# Side-chain swaps in a minibinder against Endonuclease III

The site on this DNA repair enzyme from Thermoprotei poses a mixed chemical problem. Its helices and loops present many basic side chains, interspersed with small polar residues, glycines and a few hydrophobic groups. A binder has to accommodate charge, hydrogen bonding and shape across one uneven surface.

Every structure and outcome described here is computed, and none comes from a binding measurement.

Target sequence: MSSKVSEILNILKRTFKISLNEFLAYKVAMETWDPFETLVATILTQNTSERNAFRAYFNLKKHYPILKPEILSKASISELSKLISVGGLGNVKAKRIIEASRYVLEKLNGDLWKLLKLGIKARDKLIKIPGVGFKTADILLLMIAKEPTIPVDTHIMRVAYRLGISERKGYETVRRALMCNLRRSEYLEAHLYFIMLGRRYCLARKPKCSKCPVRHLCAKKIK

Starting binder, 91 residues: MRKLTDKEKKELKEATKKFVRENGIDFDEEDKNQILVSDSNLLFKVYKDEAEKVALVYKLFEELKKEYGAKKLSLFYNDDDGYYQIALEFV

Predicted complex (target, then binder):
Amino acid sequence: MSSKVSEILNILKRTFKISLNEFLAYKVAMETWDPFETLVATILTQNTSERNAFRAYFNLKKHYPILKPEILSKASISELSKLISVGGLGNVKAKRIIEASRYVLEKLNGDLWKLLKLGIKARDKLIKIPGVGFKTADILLLMIAKEPTIPVDTHIMRVAYRLGISERKGYETVRRALMCNLRRSEYLEAHLYFIMLGRRYCLARKPKCSKCPVRHLCAKKIK
Amino acid sequence: MRKLTDKEKKELKEATKKFVRENGIDFDEEDKNQILVSDSNLLFKVYKDEAEKVALVYKLFEELKKEYGAKKLSLFYNDDDGYYQIALEFV
């Protein structure tokens, strides 16, 4: 039986065209298939816009054309922060990147695949990496390891609650609600298209409900 | 370089909430992402329709920077969601 959530997703797929240039972590995952480069890109997307994250990533790659744990573990916070501060929180993100690099080098012998080969069981081990929370872990699992999970960002959390897909806000609550109402083959597209809905229509402030392509399926839980 | 304690995180969050309420800055208690505090940073988001309030929050964060010993105060615009982000970094 096709769920209401799957119907919403199908409408969004007809409404939006996904471009790799709108999703830094996804672009890096698809173009490199490298879990470490994808981890670095994902850290750069934290608490910033995609445009700013792309600028930070470009500056980083221009100075460090090869992103490896053994290289970035030796970077200074000051030098790295200068390269990536265009994306916001340069000091914090530089520290996260360096600490994650050291962890991967020292605990995983430089190879994130040692964890990712464990499949979905890797999730609880990935979050032990400094700077890696559930969203970052789920991005690596979904986009690199091809495991059945849905990363939940602020857009997805807002959209899922407002549409009535999830009865409560919260990372795990929203993730499970989406996964329960979609086929595993739909998880990647759900991640991308619900973010687009949150960016284009279901805004945090003054949502564009009258023009929203799924307004007829929305519970309108907006406070 | 330091890590904020749980007490400091609570104090920073409550000081920010009190200030924004007192100055009529729109703050939704249900928006868990409008104020973010972690071991290493404090963020506040001023949405574009209240852009004139950015300077007030920036001034508060200048005071918090001195009081709590933050290393960096920054301001940037997030064009995906239409807000200014004022941030303290303690790293």
């Amino acid at each position: 039986m096709s769920s209401k959530v799957s119907e919403i997703l199908n409408i969004l797929k007809r409404t939006f065209k996904i471009s790799l240039n709108e999703f830094l972590a996804y672009k890096v995952a698809m173009e490199t298939w490298d879990p470490f480069e994808t981890l670095v890109a994902t850290i750069l997307t934290q608490n910033t816009s995609e445009r700013n994250a792309f600028r930070a990533y470009f500056n980083l790659k221009k100075h460090y054309p090869i992103l490896k744990p053994e290289i970035l573990s030796k970077a200074s916070i000051s030098e790295l922060s200068k390269l990536i501060s265009v994306g916001g929180l340069g000091n914090v993100k530089a520290k996260r990147i360096i600490e994650a690099s050291r962890y991967v080098l020292e605990k995983l012998n430089g190879d994130l695949w040692k964890l990712l080969k464990l499949g979905i069981k890797a999730r609880d081990k990935l979050i032990k990496i400094p700077g890696v929370g559930f969203k970052t872990a789920d991005i690596l699992l979904l986009m690199i390891a091809k495991e059945p999970t849905i990363p939940v960002d602020t857009h997805i959390m807002r959209v899922a609650y407002r549409l009535g897909i999830s009865e409560r806000k919260g990372y795990e609550t929203v993730r499970r609600a989406l996964m329960c109402n979609l086929r595993r083959s739909e998880y990647l597209e759900a991640h991308l298209y619900f973010i687009m809905l949150g960016r284009r229509y279901c805004l945090a402030r003054k949502p564009k409900c009258s023009k929203c392509p799924v307004r007829h399926l929305c519970a309108k839980k907006i406070k | 370089m330091r890590k904020l304690t749980d007490k400091e995180k609570k104090e920073l969050k409550e000081a920010t909430k009190k200030f924004v309420r007192e100055n009529g800055i729109d703050f939704d208690e249900e928006d868990k992402n409008q104020i973010l505090v972690s071991d290493s940073n404090l963020l506040f988001k001023v949405y574009k329709d209240e852009a004139e309030k950015v300077a007030l929050v920036y001034k508060l964060f200048e005071e918090l920077k001195k009081e709590y010993g933050a290393k960096k105060l920054s301001l940037f615009y997030n064009d995906d969601d239409g807000y200014y982000q004022i941030a303290l970094e303690f790293v």

The starting design is the first lead, and each design is made from the current lead and compared with it.

## E to H at position 89

Swapping E for H at binder position 89 gives a design predicted to bind far more weakly. In the lead, E89 on strand 4 rests against target L89, N91 and V92 and hydrogen-bonds to the backbone of G90, N91 and V92, at the start of a helix. A carboxylate suits the free NH groups at such a helix end, and histidine probably cannot stand in for it. The variant has no reliable modelled placement, and the lead stands.

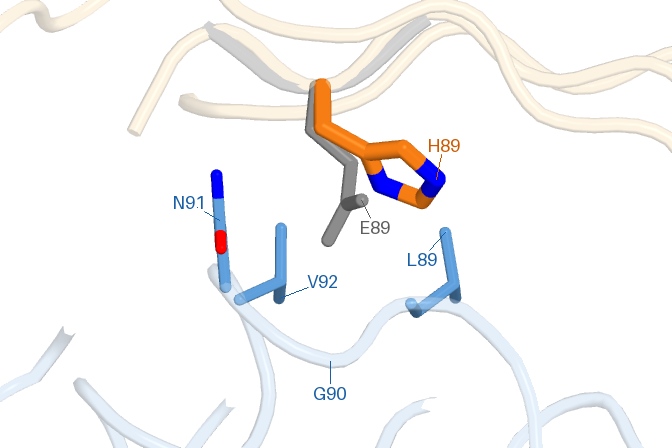
E to H at binder position 89, laid onto the earlier design's pose near target L89, G90, N91 and V92, with the old side chain gray, the new one orange and target residues blue. Here and below, any dashes link polar atoms that lie close in one sampled model; the description keeps to bonds found in a majority of the models.

## F to I at position 76

With I replacing F at position 76, the binder is predicted to bind much more tightly. F76, on strand 3, lies against target T48 and G88. I76 keeps only the G88 contact, while binder N41 newly reaches target L89. The smaller, β-branched side chain may let the sheet settle more closely against this glycine-containing loop. This design becomes the current lead.

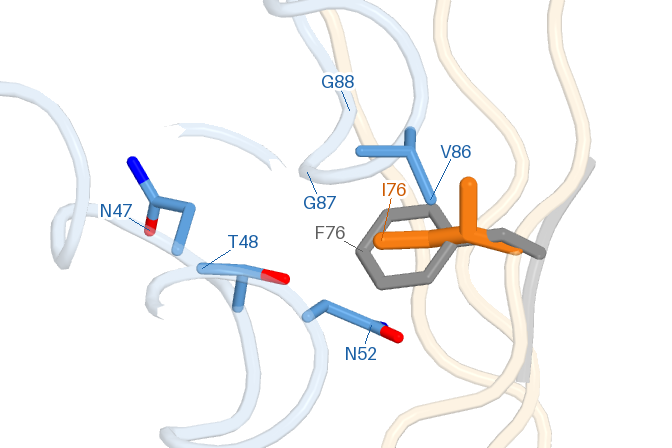
F to I at binder position 76, with target N47, T48, N52, V86, G87 and G88.

## E to R at position 30 and D to E at position 81

Together, E to R at position 30 and D to E at position 81 leave predicted binding essentially unchanged. Loop position 30 only grazes target K223 with either residue. E81, also in a loop, keeps the hydrogen bond and packing of D81 with target H155, and adds a hydrogen bond to T154 and a salt bridge to R158. The added contacts bring the pair no net benefit, and neither swap is kept.

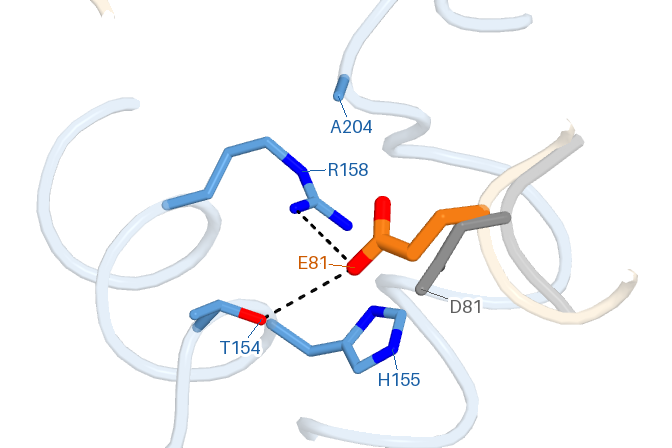
D to E at binder position 81, with target T154, H155, R158 and A204.

## E to A at position 89

Much weaker binding is predicted for E to A at position 89. A methyl group cannot accept the hydrogen bonds that glutamate receives from the target backbone, and no dependable complex emerges. Alanine is small, so the likely problem is lost interactions rather than crowding. The lead retains E89.

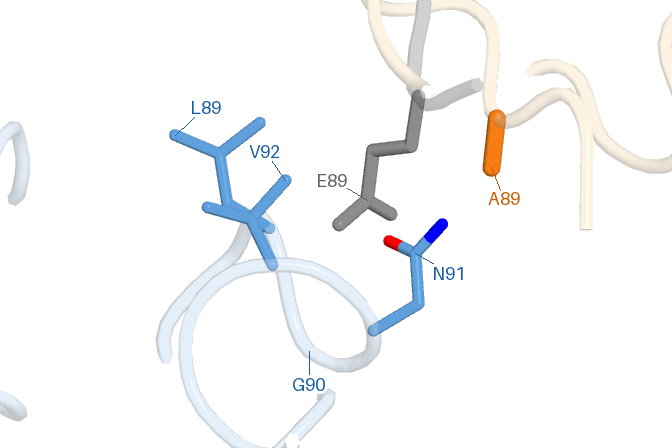
E to A at binder position 89, with target L89, G90, N91 and V92.

## N to Y at position 78

The swap of N to Y at position 78 is predicted to bind far more weakly. N78, on strand 3, sits against target S49. Y78 also touches T48 and N52 and hydrogen-bonds to T48 and the G87 backbone, while binder D26 and D49 gain contacts with target R205. However, binder I76 leaves target G88, Y77 loses its backbone hydrogen bond to N52, and Q34 loses its bond to R205. The ring appears to win contacts by displacing its neighbours, and it is not retained.

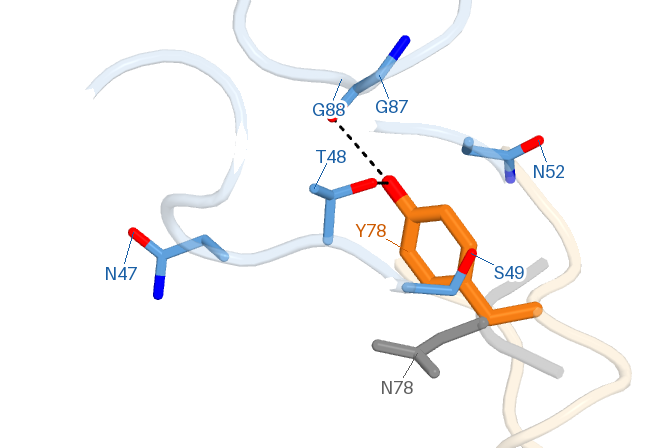
N to Y at binder position 78, with target N47, T48, S49, N52, G87 and G88.

## K to H at position 71 and A to M at position 87

Combining K to H at position 71 with A to M at position 87 sharply weakens predicted binding. In the lead, K71 on strand 3 just brushes target N91, and A87 on strand 4 brushes target L89. These faint contacts do not explain why the variant cannot be placed with confidence. Methionine might crowd the target loop, but neither swap is tested alone. Both are dropped.

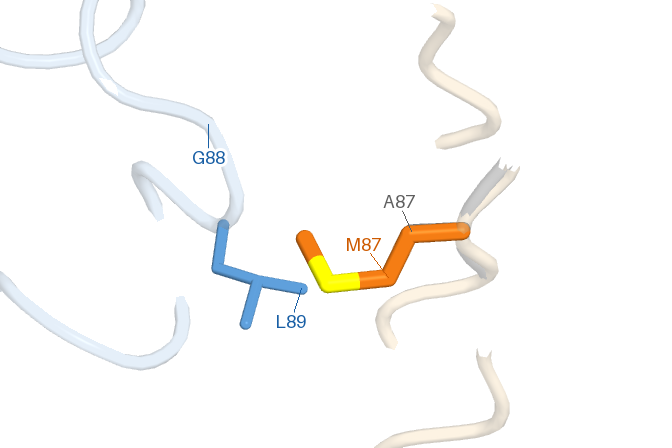
A to M at binder position 87, laid onto the earlier design's pose near target G88 and L89.

## Y to V at position 47 and E to I at position 89

A design carrying Y to V at position 47 and E to I at position 89 is expected to bind much more weakly. Binder Y47, on strand 2, lies against target A204 and R205, which valine may be too short to reach. Isoleucine offers no acceptor to the backbone that E89 engages. The binding arrangement is uncertain, and since loss of E89 could suffice, little is learned about Y47. The lead is unchanged.

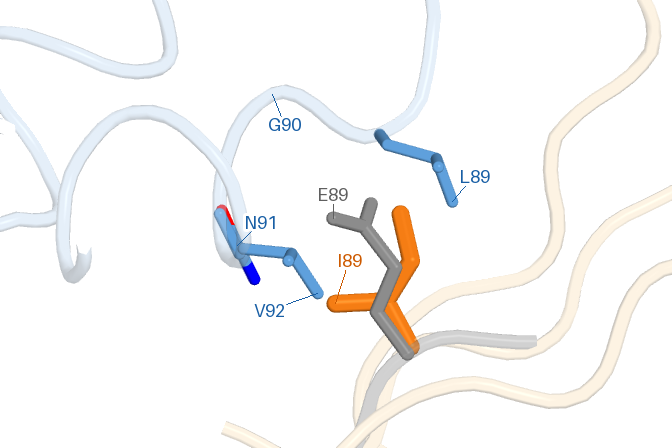
E to I at binder position 89, laid onto the earlier design's pose near target L89, G90, N91 and V92.

## K to N at position 72 and D to E at position 79

Predicted binding stays about level with K to N at position 72 and D to E at position 79. On strand 3, K72 hydrogen-bonds to target S85, whereas N72 merely skims N91. In the nearby loop, E79 stays against target R51, exchanging the D79 hydrogen bond to S49 for a salt bridge with R51. Binder Q34 loses its bond to target R205, and D80 its packing against R199. The changes may offset one another or simply matter little. Neither swap goes forward.

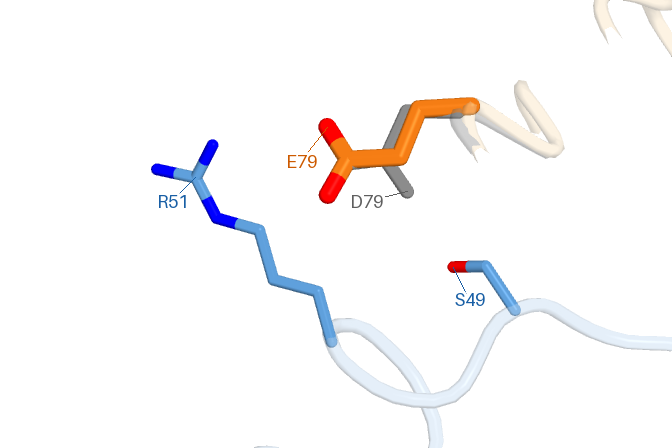
D to E at binder position 79, with target S49 and R51.

## E to S at position 89 and V to L at position 91

Pairing E to S at position 89 with V to L at position 91 yields a large predicted loss of binding. Serine can hydrogen-bond, but it is short and uncharged. Leucine enlarges the binder's terminal residue, where V91 nestles against target N91, V92 and K95. The variant's position on the target is unresolved, and the missing glutamate could account for that without any harm from leucine. The pair is set aside.

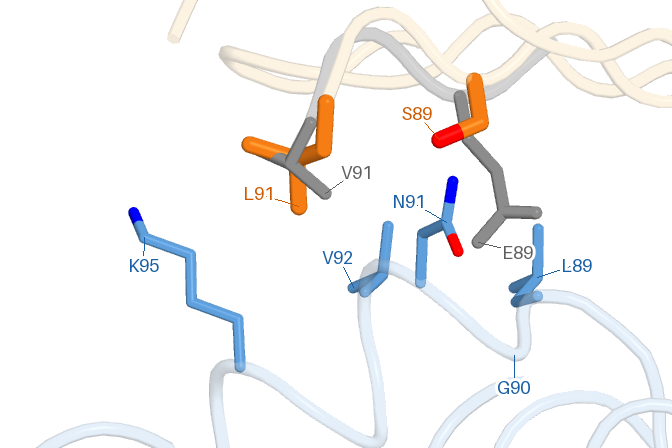
V to L at binder position 91 and E to S at position 89, with target L89, G90, N91, V92 and K95.

## V to G at position 91

With V to G at position 91, the design is predicted to bind more weakly. Glycine preserves the backbone hydrogen bond to target N91 but gives up the packing against N91, V92 and K95. Elsewhere, binder D81 gains a salt bridge to target R158, and Q34 loses its bond to R205. The valine side chain seems to supply useful nonpolar contact, and it stays in the lead.

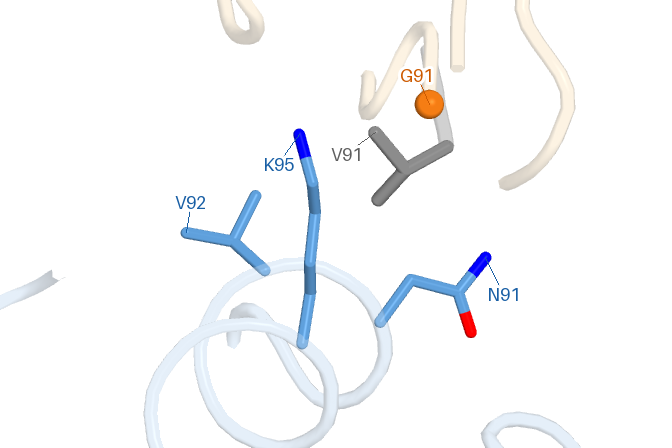
V to G at binder position 91, with target N91, V92 and K95.

## L to Q at position 43

L to Q at position 43 makes little difference to predicted binding. On strand 2, L43 contacts target N47, whereas Q43 contacts L89. Binder D49 gains a salt bridge to target R205 as Q34 loses its hydrogen bond there. The position apparently accepts a polar side chain of similar size, but the lead keeps leucine.

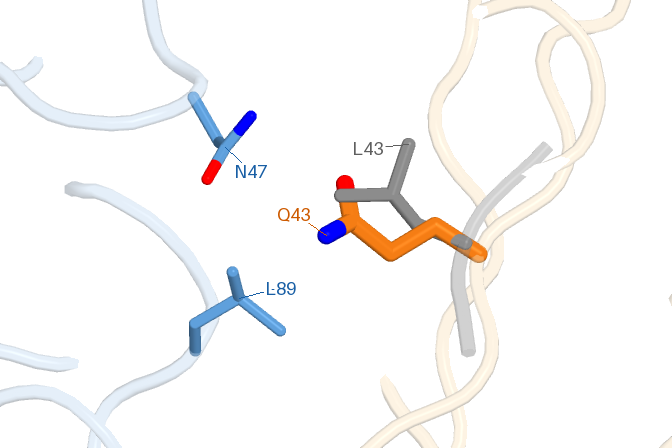
L to Q at binder position 43, with target N47 and L89.

## Y to F at position 77 and D to Q at position 81

The design with Y to F at position 77 and D to Q at position 81 is predicted to bind far more weakly. Y77, on strand 3, makes a backbone hydrogen bond to target N52, which phenylalanine could in principle keep. Glutamine removes the charge of D81 beside target H155, in a basic region. That loss is a plausible cause, but with paired swaps and no trustworthy model of the complex it remains a guess. Both are discarded.

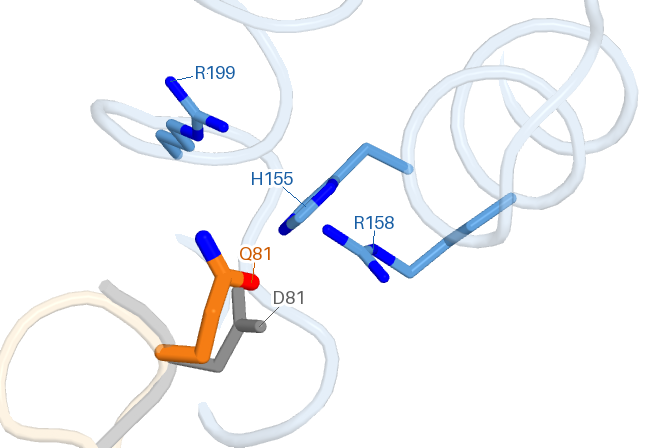
D to Q at binder position 81, laid onto the earlier design's pose near target H155, R158 and R199.

## E to N at position 89

Predicted binding falls steeply with E to N at position 89, and the binder finds no well-defined placement. Asparagine can accept hydrogen bonds, but it is neutral and shorter than glutamate. Taken with the other swaps here, this suggests that the target's helix end needs negative charge, reach or both. The lead again keeps E89.

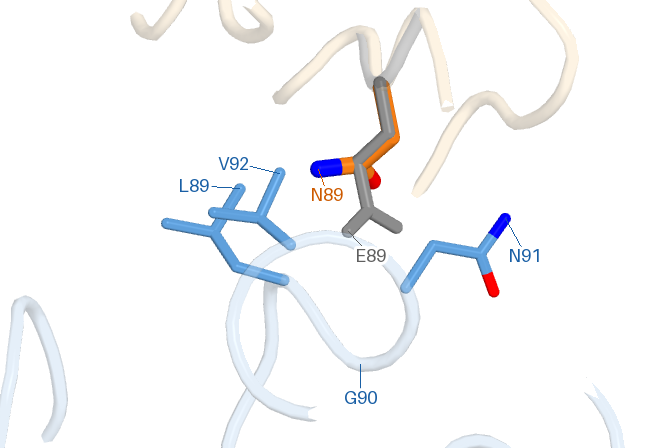
E to N at binder position 89, laid onto the earlier design's pose near target L89, G90, N91 and V92.

## Q to E at position 34 and S to D at position 40

With Q to E at position 34 and S to D at position 40, both in loops, the design is predicted to bind more tightly. The Q34 hydrogen bond to target R205 becomes a salt bridge. D40 sits against target V92, which S40 hardly reaches, and binder L43 gains contact with target L89. Added negative charge plausibly suits this basic surface, although the individual contributions are unknown. Both swaps enter the current lead.

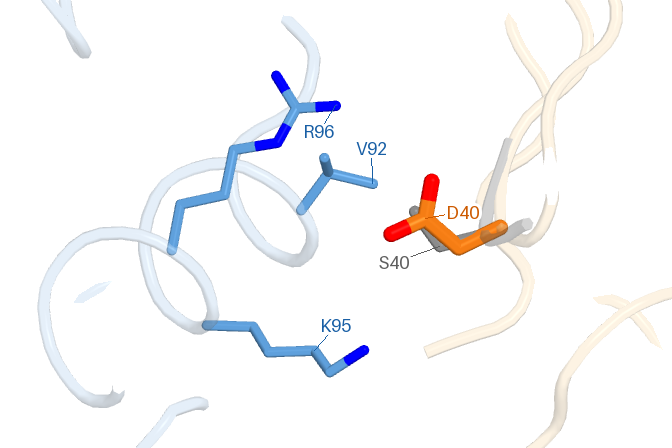
S to D at binder position 40, with target V92, K95 and R96.

## L to Y at position 43 and D to R at position 80

Far weaker binding is predicted when L to Y at position 43 accompanies D to R at position 80. In the lead, L43 lies against target N47 and L89. Loop residue D80 touches target S49, hydrogen-bonds to the E50 backbone and forms a salt bridge with R199. Arginine could turn that attraction into repulsion, and tyrosine could be too bulky. The variant lacks a credible docked structure, the causes cannot be separated, and the lead stands.

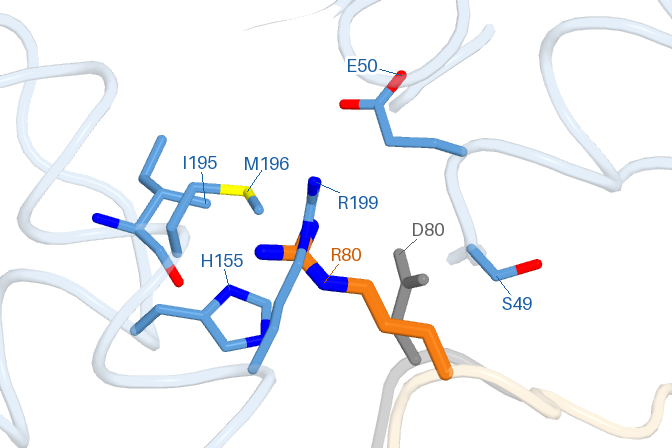
D to R at binder position 80, laid onto the earlier design's pose near target S49, E50, H155, I195, M196 and R199.

## The final design and what the target wants

The best design carries Q to E at position 34, S to D at position 40 and F to I at position 76. It is predicted to bind much more tightly than the start, through a confidently modelled interface.

Final sequence: MRKLTDKEKKELKEATKKFVRENGIDFDEEDKNEILVSDDNLLFKVYKDEAEKVALVYKLFEELKKEYGAKKLSLIYNDDDGYYQIALEFV

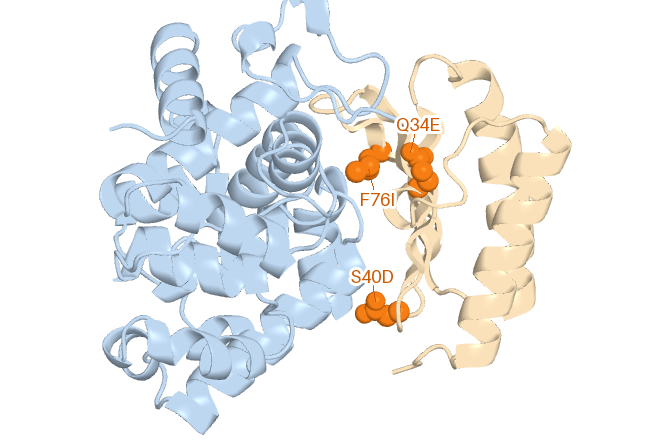
The whole final complex, with the target pale blue, the binder pale orange and side chains that differ from the start as orange spheres.

The predictions most clearly favor glutamate at binder position 89, facing the target backbone from G90 to V92. Around it they favor compact aliphatic side chains: binder I76 against target G88, and binder V91 against target N91, V92 and K95.

Acidic binder loops meet the basic parts of the target, with D26 and E34 at R205, D49 at K206, D79 at R51, D80 at R199 and D81 at H155. The evidence for these, and for D40, comes from modelled contacts or paired swaps. Binder positions 79 and 81 appear to tolerate glutamate, and position 43 takes leucine or glutamine.

The predictions argue against replacing E89, placing large rings at positions 76 or 78, or removing the side chain at 91. More tentatively, they discourage neutralizing or reversing the charges at 80 and 81. Extra contacts alone are a poor guide, especially when they come at the expense of those their neighbours already make.